Q: How does an antibody grip a site where a free chain end, polar helix side chains and hydrophobic patches lie side by side? The target is a pectinesterase inhibitor from Corchorus olitorius.

Target sequence: MVCTQRYDNALYALNMTAIPAFDEKNYYEAYHAVSIAGHCATTCNDVCNEGGLTMFQQHNNEIYAFTSVVQSLLIKLVPADQL

Starting antibody Fv: VH: QVQLTESGPGLVAPSQSLSITCTVSGFSLTDNEVHWVRQPPGKGLEWLVVIDYDDAKDYNSALKSRLSISKDNSKSQVFLKMNSLQTDDTAMYYCARLSREQYWGQGTTLTVSS VL: DIELTQSPATLSVTPGDSVSLSCRASQSIDFFLHWYQQKSHESPRLLIKYAKTLESGIPSRFSGSGSGTDFTLSINSVETEDFGMYFCQQNNGDEWTFGGGTKLEIK

A model of the two together, with the target as the first chain:
């Protein structure tokens, strides 16, 4: 999967899945959708490094750091029985 | 206004090679991807290959050994080549930008026949 | 390789009927399933992205549902302009895969 497609999938997961799930207090689904977006960023780092392109690493690292912080906050809201 | 236009040979003999050009306008190949998709007559859609802005590529694994893709950013052209054509390669061939808003070319027909 | 199986192969209906089209994936693809319409002699047109999200300009009589392996496209009150081919497509893996299609035709 090329990075243009990964970025589109990540934006959808955040804007159209994670945010609505959070607004409905479905914190497990919000957590899962944010995780999908974070994986897209780390996978694109691997592709860029293999092709010798390092200019996008900062953007990918920022996306991953942001999604990691959001996941850490969301996990505290997920009911323990959903883990 | 975004447009993609395919240009190909129309008729090719078996065992020969296909070369098709996609000419794009209204967007740049330096920040967009282009896909190739084919459709045999009366049949479904088959994804072939994508080339991304940075020349990263993914292929239909069943066809990868026969496919190549390249581009010329300054001419706004994407080139598809397929080797060792057989009659079941007869299809409509589309180029498309499939991220964000989707734009498809009108397609070009390839007939593989002696 | 992720296979998409569409059923039925053909639906014959009268305008005004409501219909559902099925797409089944050989393994979980989360919500990375998209629906296309193709009319005779036209390029495919995206209807629904990510299983449920209507593309801009698509009539609200179209809707999508499902996740994982089982997906449905629904058309509430079919109009004459809706007849044609419908394809599902996934992009959860490295390769894009299309289903075999469902033909929606007038009864």
């Amino acid at each position: 999967m090329v990075c243009t497609q990964r970025y589109d999938n990540a934006l959808y997961a955040l804007n159209m899945t994670a945010i609505p799930a959070f607004d409905e207090k479905n914190y497990y689904e919000a957590y899962h959708a944010v995780s999908i977006a974070g994986h897209c960023a780390t996978t694109c780092n691997d592709v860029c490094n293999e092709g010798g392109l390092t200019m996008f690493q900062q953007h990918n690292n920022e996306i991953y750091a942001f999604t990691s912080v959001v996941q850490s906050l969301l996990i505290k809201l997920v009911p323990a029985d959903q883990l | 206004q975004v447009q993609l236009t395919e240009s190909g040979p129309g008729l090719v003999a078996p065992s020969q090679s296909l070369s098709i050009t996609c000419t794009v306008s209204g967007f740049s190949l330096t920040d967009n991807e282009v896909h190739w998709v084919r459709q045999p007559p009366g049949k479904g859609l088959e994804w072939l290959v994508v080339i991304d802005y940075d020349d990263a590529k993914d292929y239909n694994s069943a066809l990868k050994s026969r496919l190549s893709i390249s581009k010329d950013n300054s001419k706004s052209q994407v080139f598809l080549k397929m080797n060792s054509l057989q009659t079941d390669d007869t299809a409509m061939y589309y180029c498309a930008r499939l991220s964000r808003e989707q734009y498809w070319g009108q397609g070009t027909t390839l007939t593989v026949s002696s | 390789d992720i296979e998409l199986t569409q059923s039925p192969a053909t639906l014959s209906v009268t305008p005004g009927d409501s219909v559902s089209l099925s797409c089944r994936a050989s393994q979980s693809i989360d919500f990375f399933l998209h629906w296309y319409q193709q009319k005779s002699h036209e390029s495919p047109r995206l209807l629904i992205k990510y299983a449920k999200t209507l593309e801009s300009g698509i009539p609200s009589r179209f809707s999508g549902s499902g996740s994982g392996t089982d997906f449905t496209l629904s058309i509430n009150s079919v109009e004459t302009e809706d007849f044609g081919m419908y394809f599902c497509q996934q992009n959860n893996g490295d390769e894009w895969t299309f289903g075999g299609g469902t033909k929606l035709e007038i009864k």

A: It has to replace the hydrogen bonds that polar groups make with water while covering the nonpolar surface. All structures and binding effects here are predictions, not measurements, and may be mistaken. H: and L: mark the antibody's heavy and light chains, unprefixed residues are the target's, and numbering is sequential along each chain.

Q: Does the first variant, H:Asp54 to Asn with H:Asp58 to Glu, lose affinity?

A: No, predicted affinity is preserved. H:Asn54 still rests against Leu53. H:Glu58 trades hydrogen bonds to the Met1 and Val2 backbone for contact with Val2, and sits near the like-charged Glu50. The starting design is kept.

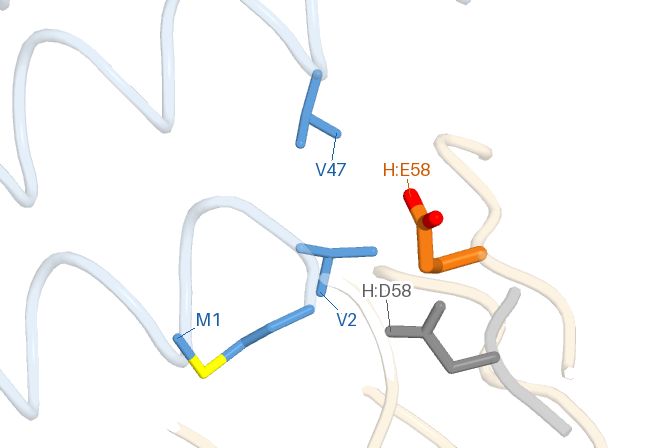
H:Asp58 to Glu beside Met1, Val2 and Val47, with the old side chain gray, the new one orange and the target blue. The close-ups each come from a single predicted structure, whose polar contacts are dashed; only those that persist from model to model count as bonds in the text.

Q: How do H:Asp52 to Thr, L:Phe31 to Gln and L:Asn91 to Ser affect the bound state?

A: It is predicted to be destabilised. Originally, H:Asp52 hydrogen-bonds to Thr4 and the Cys3 and Thr4 backbone, L:Phe31 covers Tyr12, Ala13 and Ile36, and the L:Asn91 backbone bonds to Gln5. The variant cannot be placed reliably, and no single mutation can be blamed.

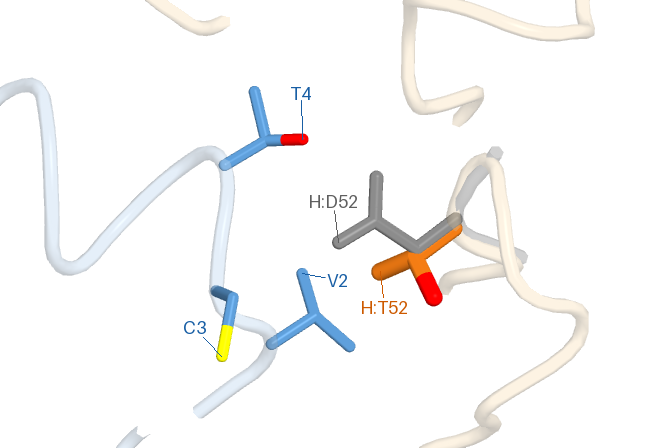
H:Asp52 to Thr, overlaid on the earlier pose near Val2, Cys3 and Thr4.

Q: Characterise the outcome of H:Asp52 to Met, H:Ala56 to Tyr and L:Gly93 to Leu.

A: Greatly impaired predicted binding. Methionine cannot reproduce the aspartate's hydrogen bonds, and the other mutations add bulk where small residues graze Val2 and Met1. Crowding is plausible, but the new arrangement is uncertain.

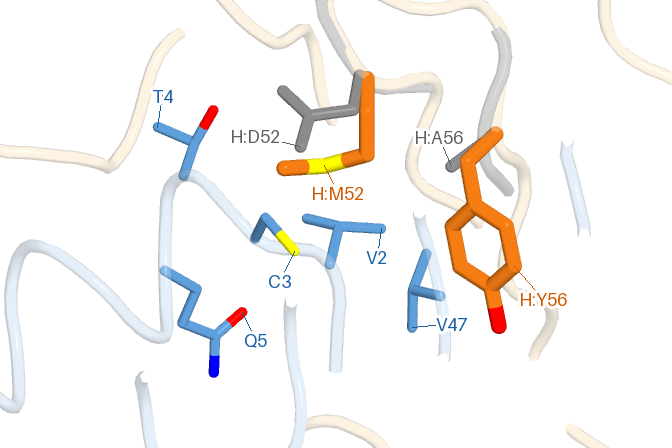
H:Asp52 to Met and H:Ala56 to Tyr, overlaid on the earlier pose near Val2 through Gln5.

Q: Good or bad for binding: H:Tyr53 to Phe with L:Phe32 to Leu?

A: Neither, as modelled. H:Phe53 keeps Phe56 and adds Cys3 and Cys48, while the smaller L:Leu32 keeps Asn9 but lets go of Ile36. Hydrogen bonds to Gln5 also disappear, so gains and losses may cancel.

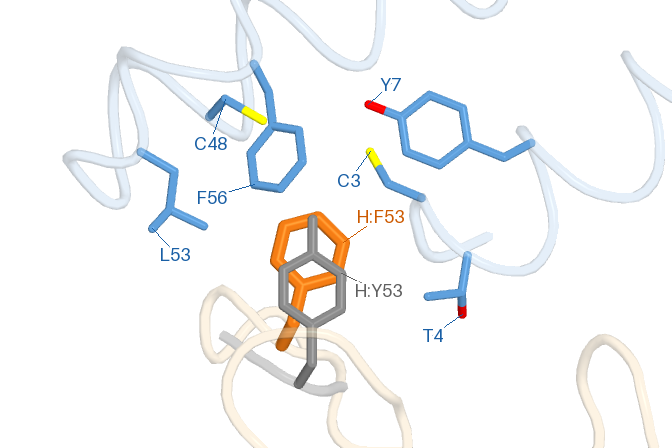
H:Tyr53 to Phe near Cys3, Cys48 and Phe56.

Q: Does H:Ser99 to Asp with L:Tyr50 to Glu cost affinity?

A: Yes, predicted affinity is lost. L:Tyr50 hydrogen-bonds to Asn9 and lies against Tyr12, while H:Ser99 skims Thr4 and Asp8. No dependable structure emerges, but removing a ring and adding negative charges near Asp8 could both hurt.

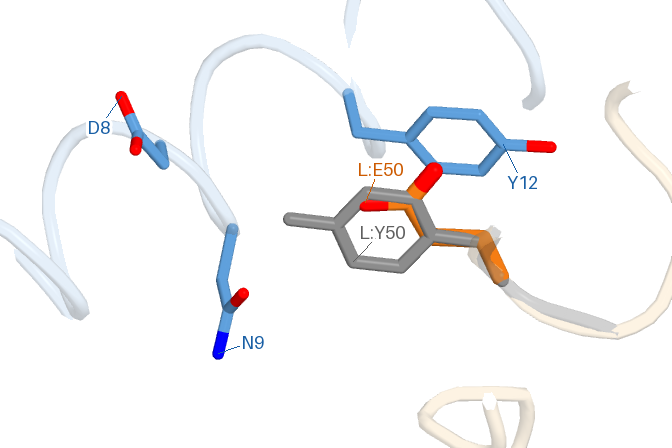
L:Tyr50 to Glu, overlaid on the earlier pose near Asp8, Asn9 and Tyr12.

Q: What do H:Lys57 to His, H:Ser99 to Pro and H:Arg100 to Lys do to the bound state?

A: The modelled state is about as stable. The histidine and proline remain peripheral. H:Lys100 forms a salt bridge with Asp8, replacing a backbone hydrogen bond, which may offset H:Asp52 losing its bonds to Cys3 and Thr4.

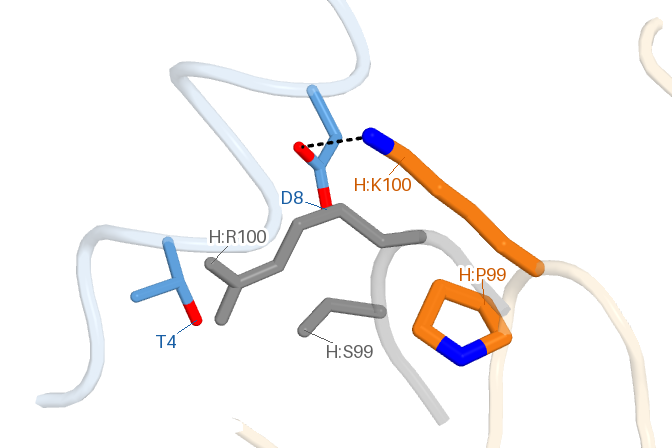
H:Arg100 to Lys and H:Ser99 to Pro near Thr4 and Asp8.

Q: Characterise binding after H:Asp52 to Tyr and H:Tyr53 to His.

A: Severely impaired, by prediction. A large ring replaces the compact hydrogen-bond acceptor facing Cys3 and Thr4, and a more polar ring replaces the partner of Phe56. Either could be responsible, as the variant has no trustworthy placement.

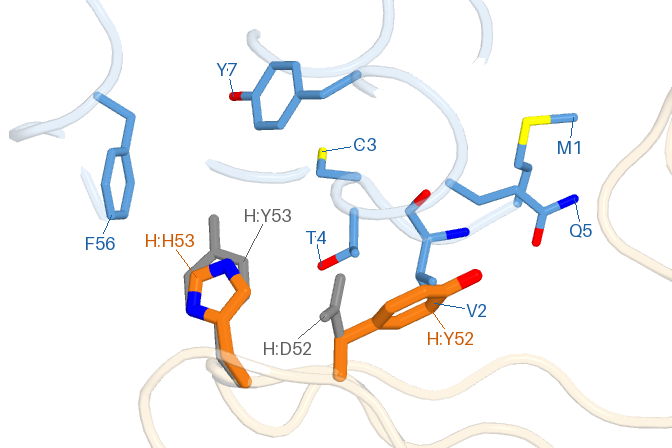
H:Asp52 to Tyr and H:Tyr53 to His, overlaid on the earlier pose near Cys3, Thr4 and Phe56.

Q: Good or bad: H:Asp54 to Tyr with L:Asn91 to Asp?

A: Neither, for predicted binding. H:Tyr54 keeps Leu53, reaches Phe56 and bonds to the Cys3 backbone. L:Asp91 bonds to Gln5 through its side chain instead of its backbone, while L:Trp96 loses its Gln5 bond. The start remains the best design so far.

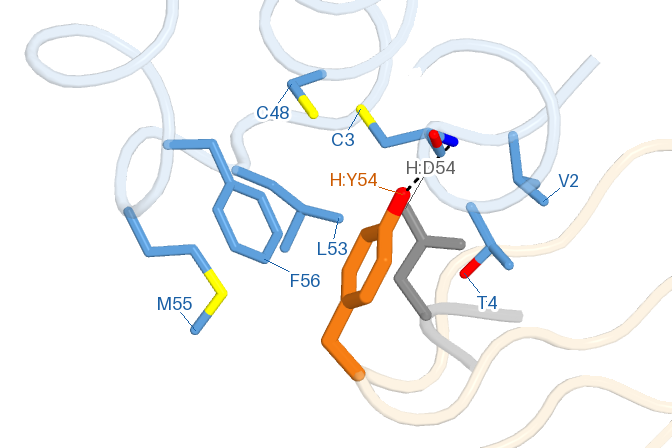
H:Asp54 to Tyr near Cys3, Leu53 and Phe56.

Q: Does the variant with H:Tyr53 to Ile and L:Asp30 to Phe lose affinity?

A: No, it gains predicted affinity. H:Ile53 keeps Phe56 and adds Thr4 and Met55. Where L:Asp30 only brushes His32, phenylalanine settles against His32 and Ile36. H:Glu33 also gains hydrogen bonds to Thr4 and Gln5. Better nonpolar coverage probably helps, though neither mutation is isolated. Both carry forward.

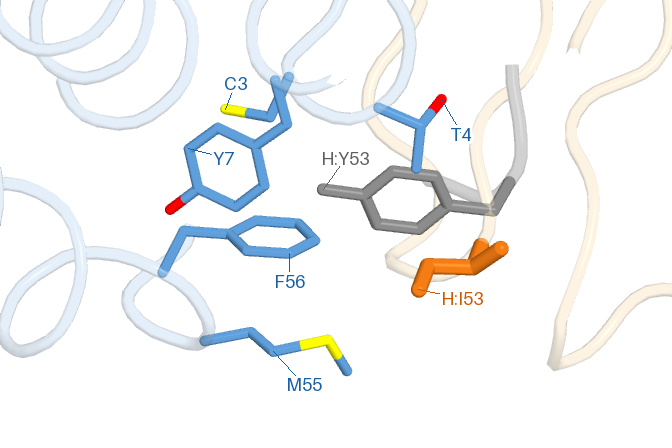
H:Tyr53 to Ile near Thr4, Met55 and Phe56.

Q: How do H:Ile53 to Arg, H:Asp55 to Asn and L:Asp94 to Leu affect the bound state?

A: The computed state is destabilised. Arginine gives up the isoleucine's contacts, and H:Asn55 loses a marginal one with Leu53. L:Leu94 reaches Val47 but forfeits the Arg6 salt bridge and a backbone bond to Met1. The antibody also shifts on the target, perhaps because both anchors are gone.

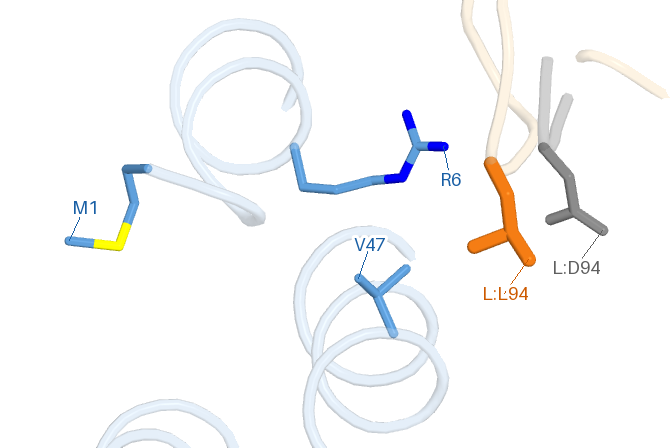
L:Asp94 to Leu near Met1, Arg6 and Val47.

Q: Characterise the outcome of H:Asp54 to Phe with L:Phe32 to Tyr.

A: Strongly impaired predicted binding. H:Phe54 exchanges Met55 for Leu53 and keeps Phe56. L:Tyr32 retains Asn9 and Ile36 and adds a bond to the Asn9 backbone. H:Asp52 loses its hydrogen bonds, but that also happens in the neutral step containing H:Lys100, so the contacts do not fully explain this drop.

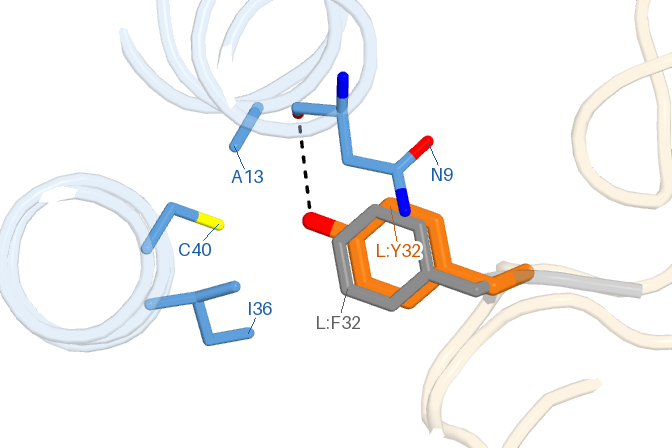
L:Phe32 to Tyr near Asn9, Ala13 and Ile36.

Q: Good or bad: H:Val50 to Tyr with L:Tyr50 to Leu?

A: Very bad for expected binding. H:Val50 lies against Val2, where tyrosine may not fit, and leucine lacks the hydroxyl and ring with which L:Tyr50 engages Asp8, Asn9 and Tyr12. Both explanations are inferences, since the variant's position is unresolved.

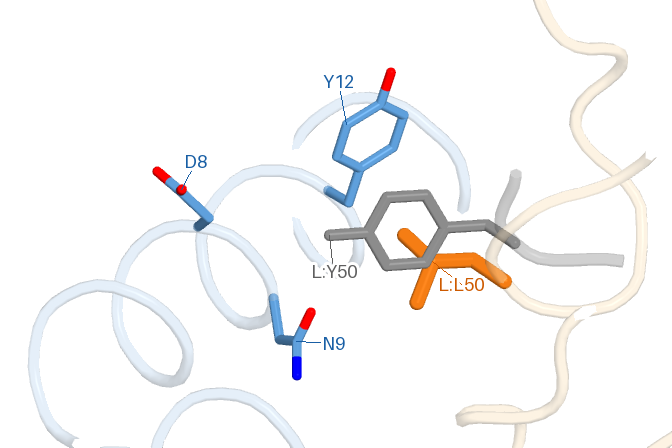
L:Tyr50 to Leu near Asp8, Asn9 and Tyr12.

Q: Does H:Asp58 to Glu with L:Trp96 to Phe cost affinity?

A: No, predicted affinity rises. H:Glu58 gives up a bond to the Met1 backbone and lies against Met1 and Val2. L:Phe96 keeps Gln5 and adds Met1. The same glutamate appears in the neutral first step, which hints that the smaller ring or the changed surroundings matter. Both mutations join the best design so far.

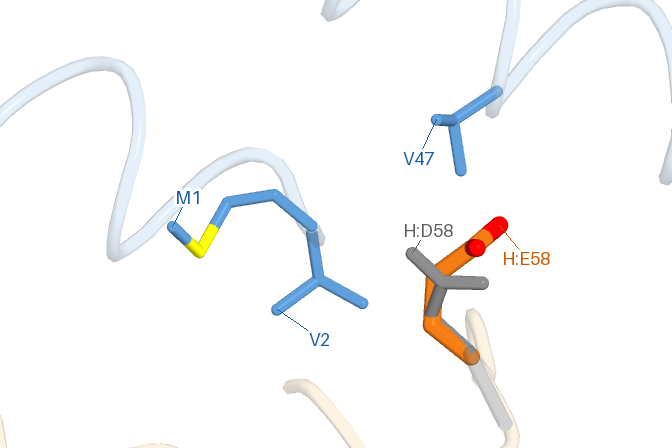
H:Asp58 to Glu near Met1, Val2 and Val47.

Q: What do L:Asn91 to Ser and L:Asn92 to Gly do to the bound state?

A: Its predicted stability is essentially unaltered. Serine keeps the backbone bond to Asn9 but drops Met1 and the side-chain bonds to Gln5 and Asn9. Glycine loses a backbone bond to Arg6. Those contacts seem dispensable, though this variant is not kept.

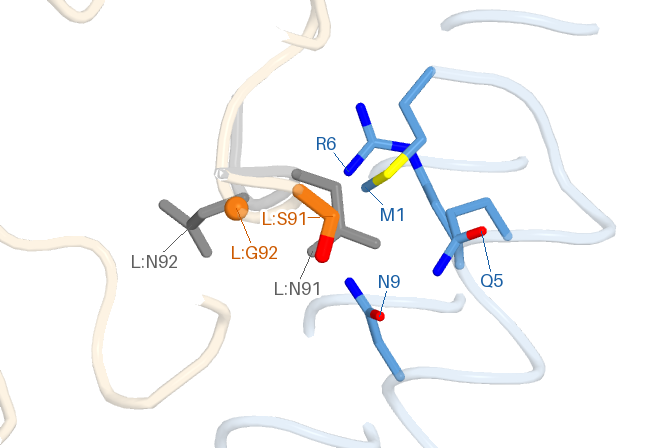
L:Asn91 to Ser and L:Asn92 to Gly near Gln5, Arg6 and Asn9.

Q: Characterise binding after H:Asp55 to Ser and L:Asp94 to Gly.

A: Impaired, as computed. H:Ser55 loses only a faint contact with Leu53, whereas L:Gly94 loses the Arg6 salt bridge and the Met1 backbone bond. A new bridge from H:Glu58 to Arg6 apparently cannot compensate. L:Asp94 looks important, although both of its replacements come with a change at H:Asp55.

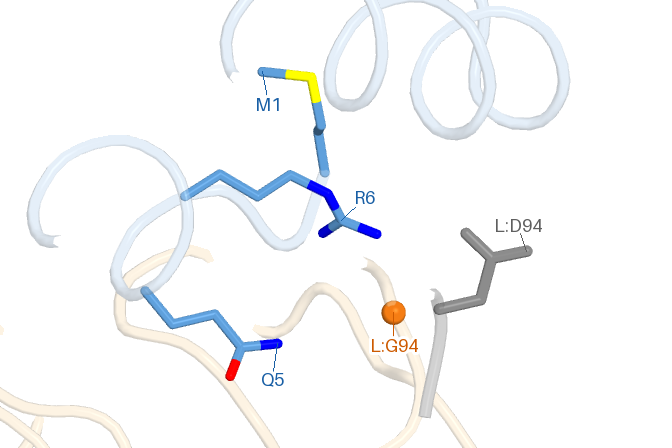
L:Asp94 to Gly near Met1, Gln5 and Arg6.

Q: Good or bad: H:Asn32 to Asp, L:Phe31 to Thr and L:Asn91 to Ser?

A: Good for predicted binding, and all three are kept. H:Asp32 just reaches Thr4, where asparagine has no stable contact. L:Ser91 leaves Met1, keeps hydrogen bonds to Asn9 and touches Gln5 without bonding to it. L:Thr31 merely grazes Tyr12, surrendering Ala13, Thr17 and Ile36, which the neighbouring L:Phe30 covers in this variant. The smaller residue may make room for that ring, but the credit cannot be divided.

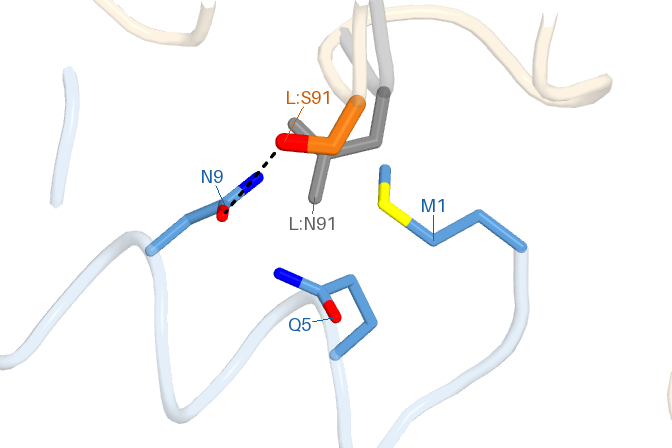
L:Asn91 to Ser near Met1, Gln5 and Asn9.

Q: Which design is best overall?

A: This last one, which is predicted to bind far better than the start, with a confidently modelled interface. It carries H:Asn32 to Asp, H:Tyr53 to Ile, H:Asp58 to Glu, L:Asp30 to Phe, L:Phe31 to Thr, L:Asn91 to Ser and L:Trp96 to Phe.

Final sequence: VH: QVQLTESGPGLVAPSQSLSITCTVSGFSLTDDEVHWVRQPPGKGLEWLVVIDIDDAKEYNSALKSRLSISKDNSKSQVFLKMNSLQTDDTAMYYCARLSREQYWGQGTTLTVSS VL: DIELTQSPATLSVTPGDSVSLSCRASQSIFTFLHWYQQKSHESPRLLIKYAKTLESGIPSRFSGSGSGTDFTLSINSVETEDFGMYFCQQSNGDEFTFGGGTKLEIK

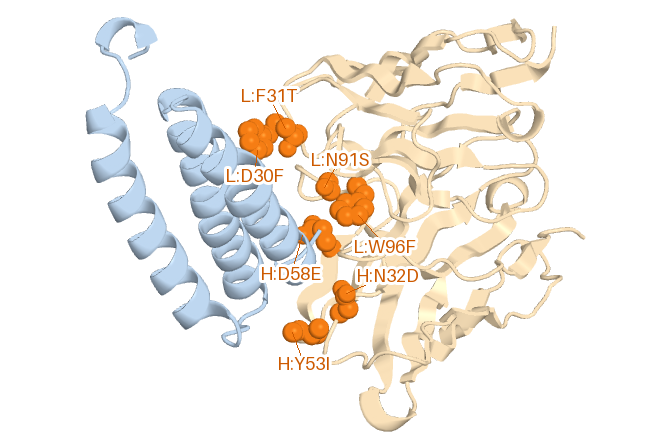
The final complex, with the target pale blue, the antibody pale orange and side chains that differ from the start as orange spheres.

Q: What does this target want from a binder?

A: At the target's chain end, the predictions favor short acidic side chains: H:Asp52 to accept hydrogen bonds from Cys3 and Thr4, and L:Asp94 to pair with Arg6. Nonpolar H:Val50 and L:Phe96 cover Met1 alongside them. On the polar helix face, they favor hydrogen-bonding partners, with H:Glu33 at Gln5, L:Ser91 at Asn9 and L:Tyr50 spanning Asp8, Asn9 and Tyr12. On the flanks, they favor hydrophobic groups: H:Ile53 against Met55 and Phe56, and L:Phe30 and L:Phe32 around Ile36.

They disfavor variants that replace H:Asp52, L:Tyr50 or L:Asp94, put arginine at H:53, or combine H:Phe54 with L:Tyr32. Every step changes several residues, so each single-position preference remains an inference.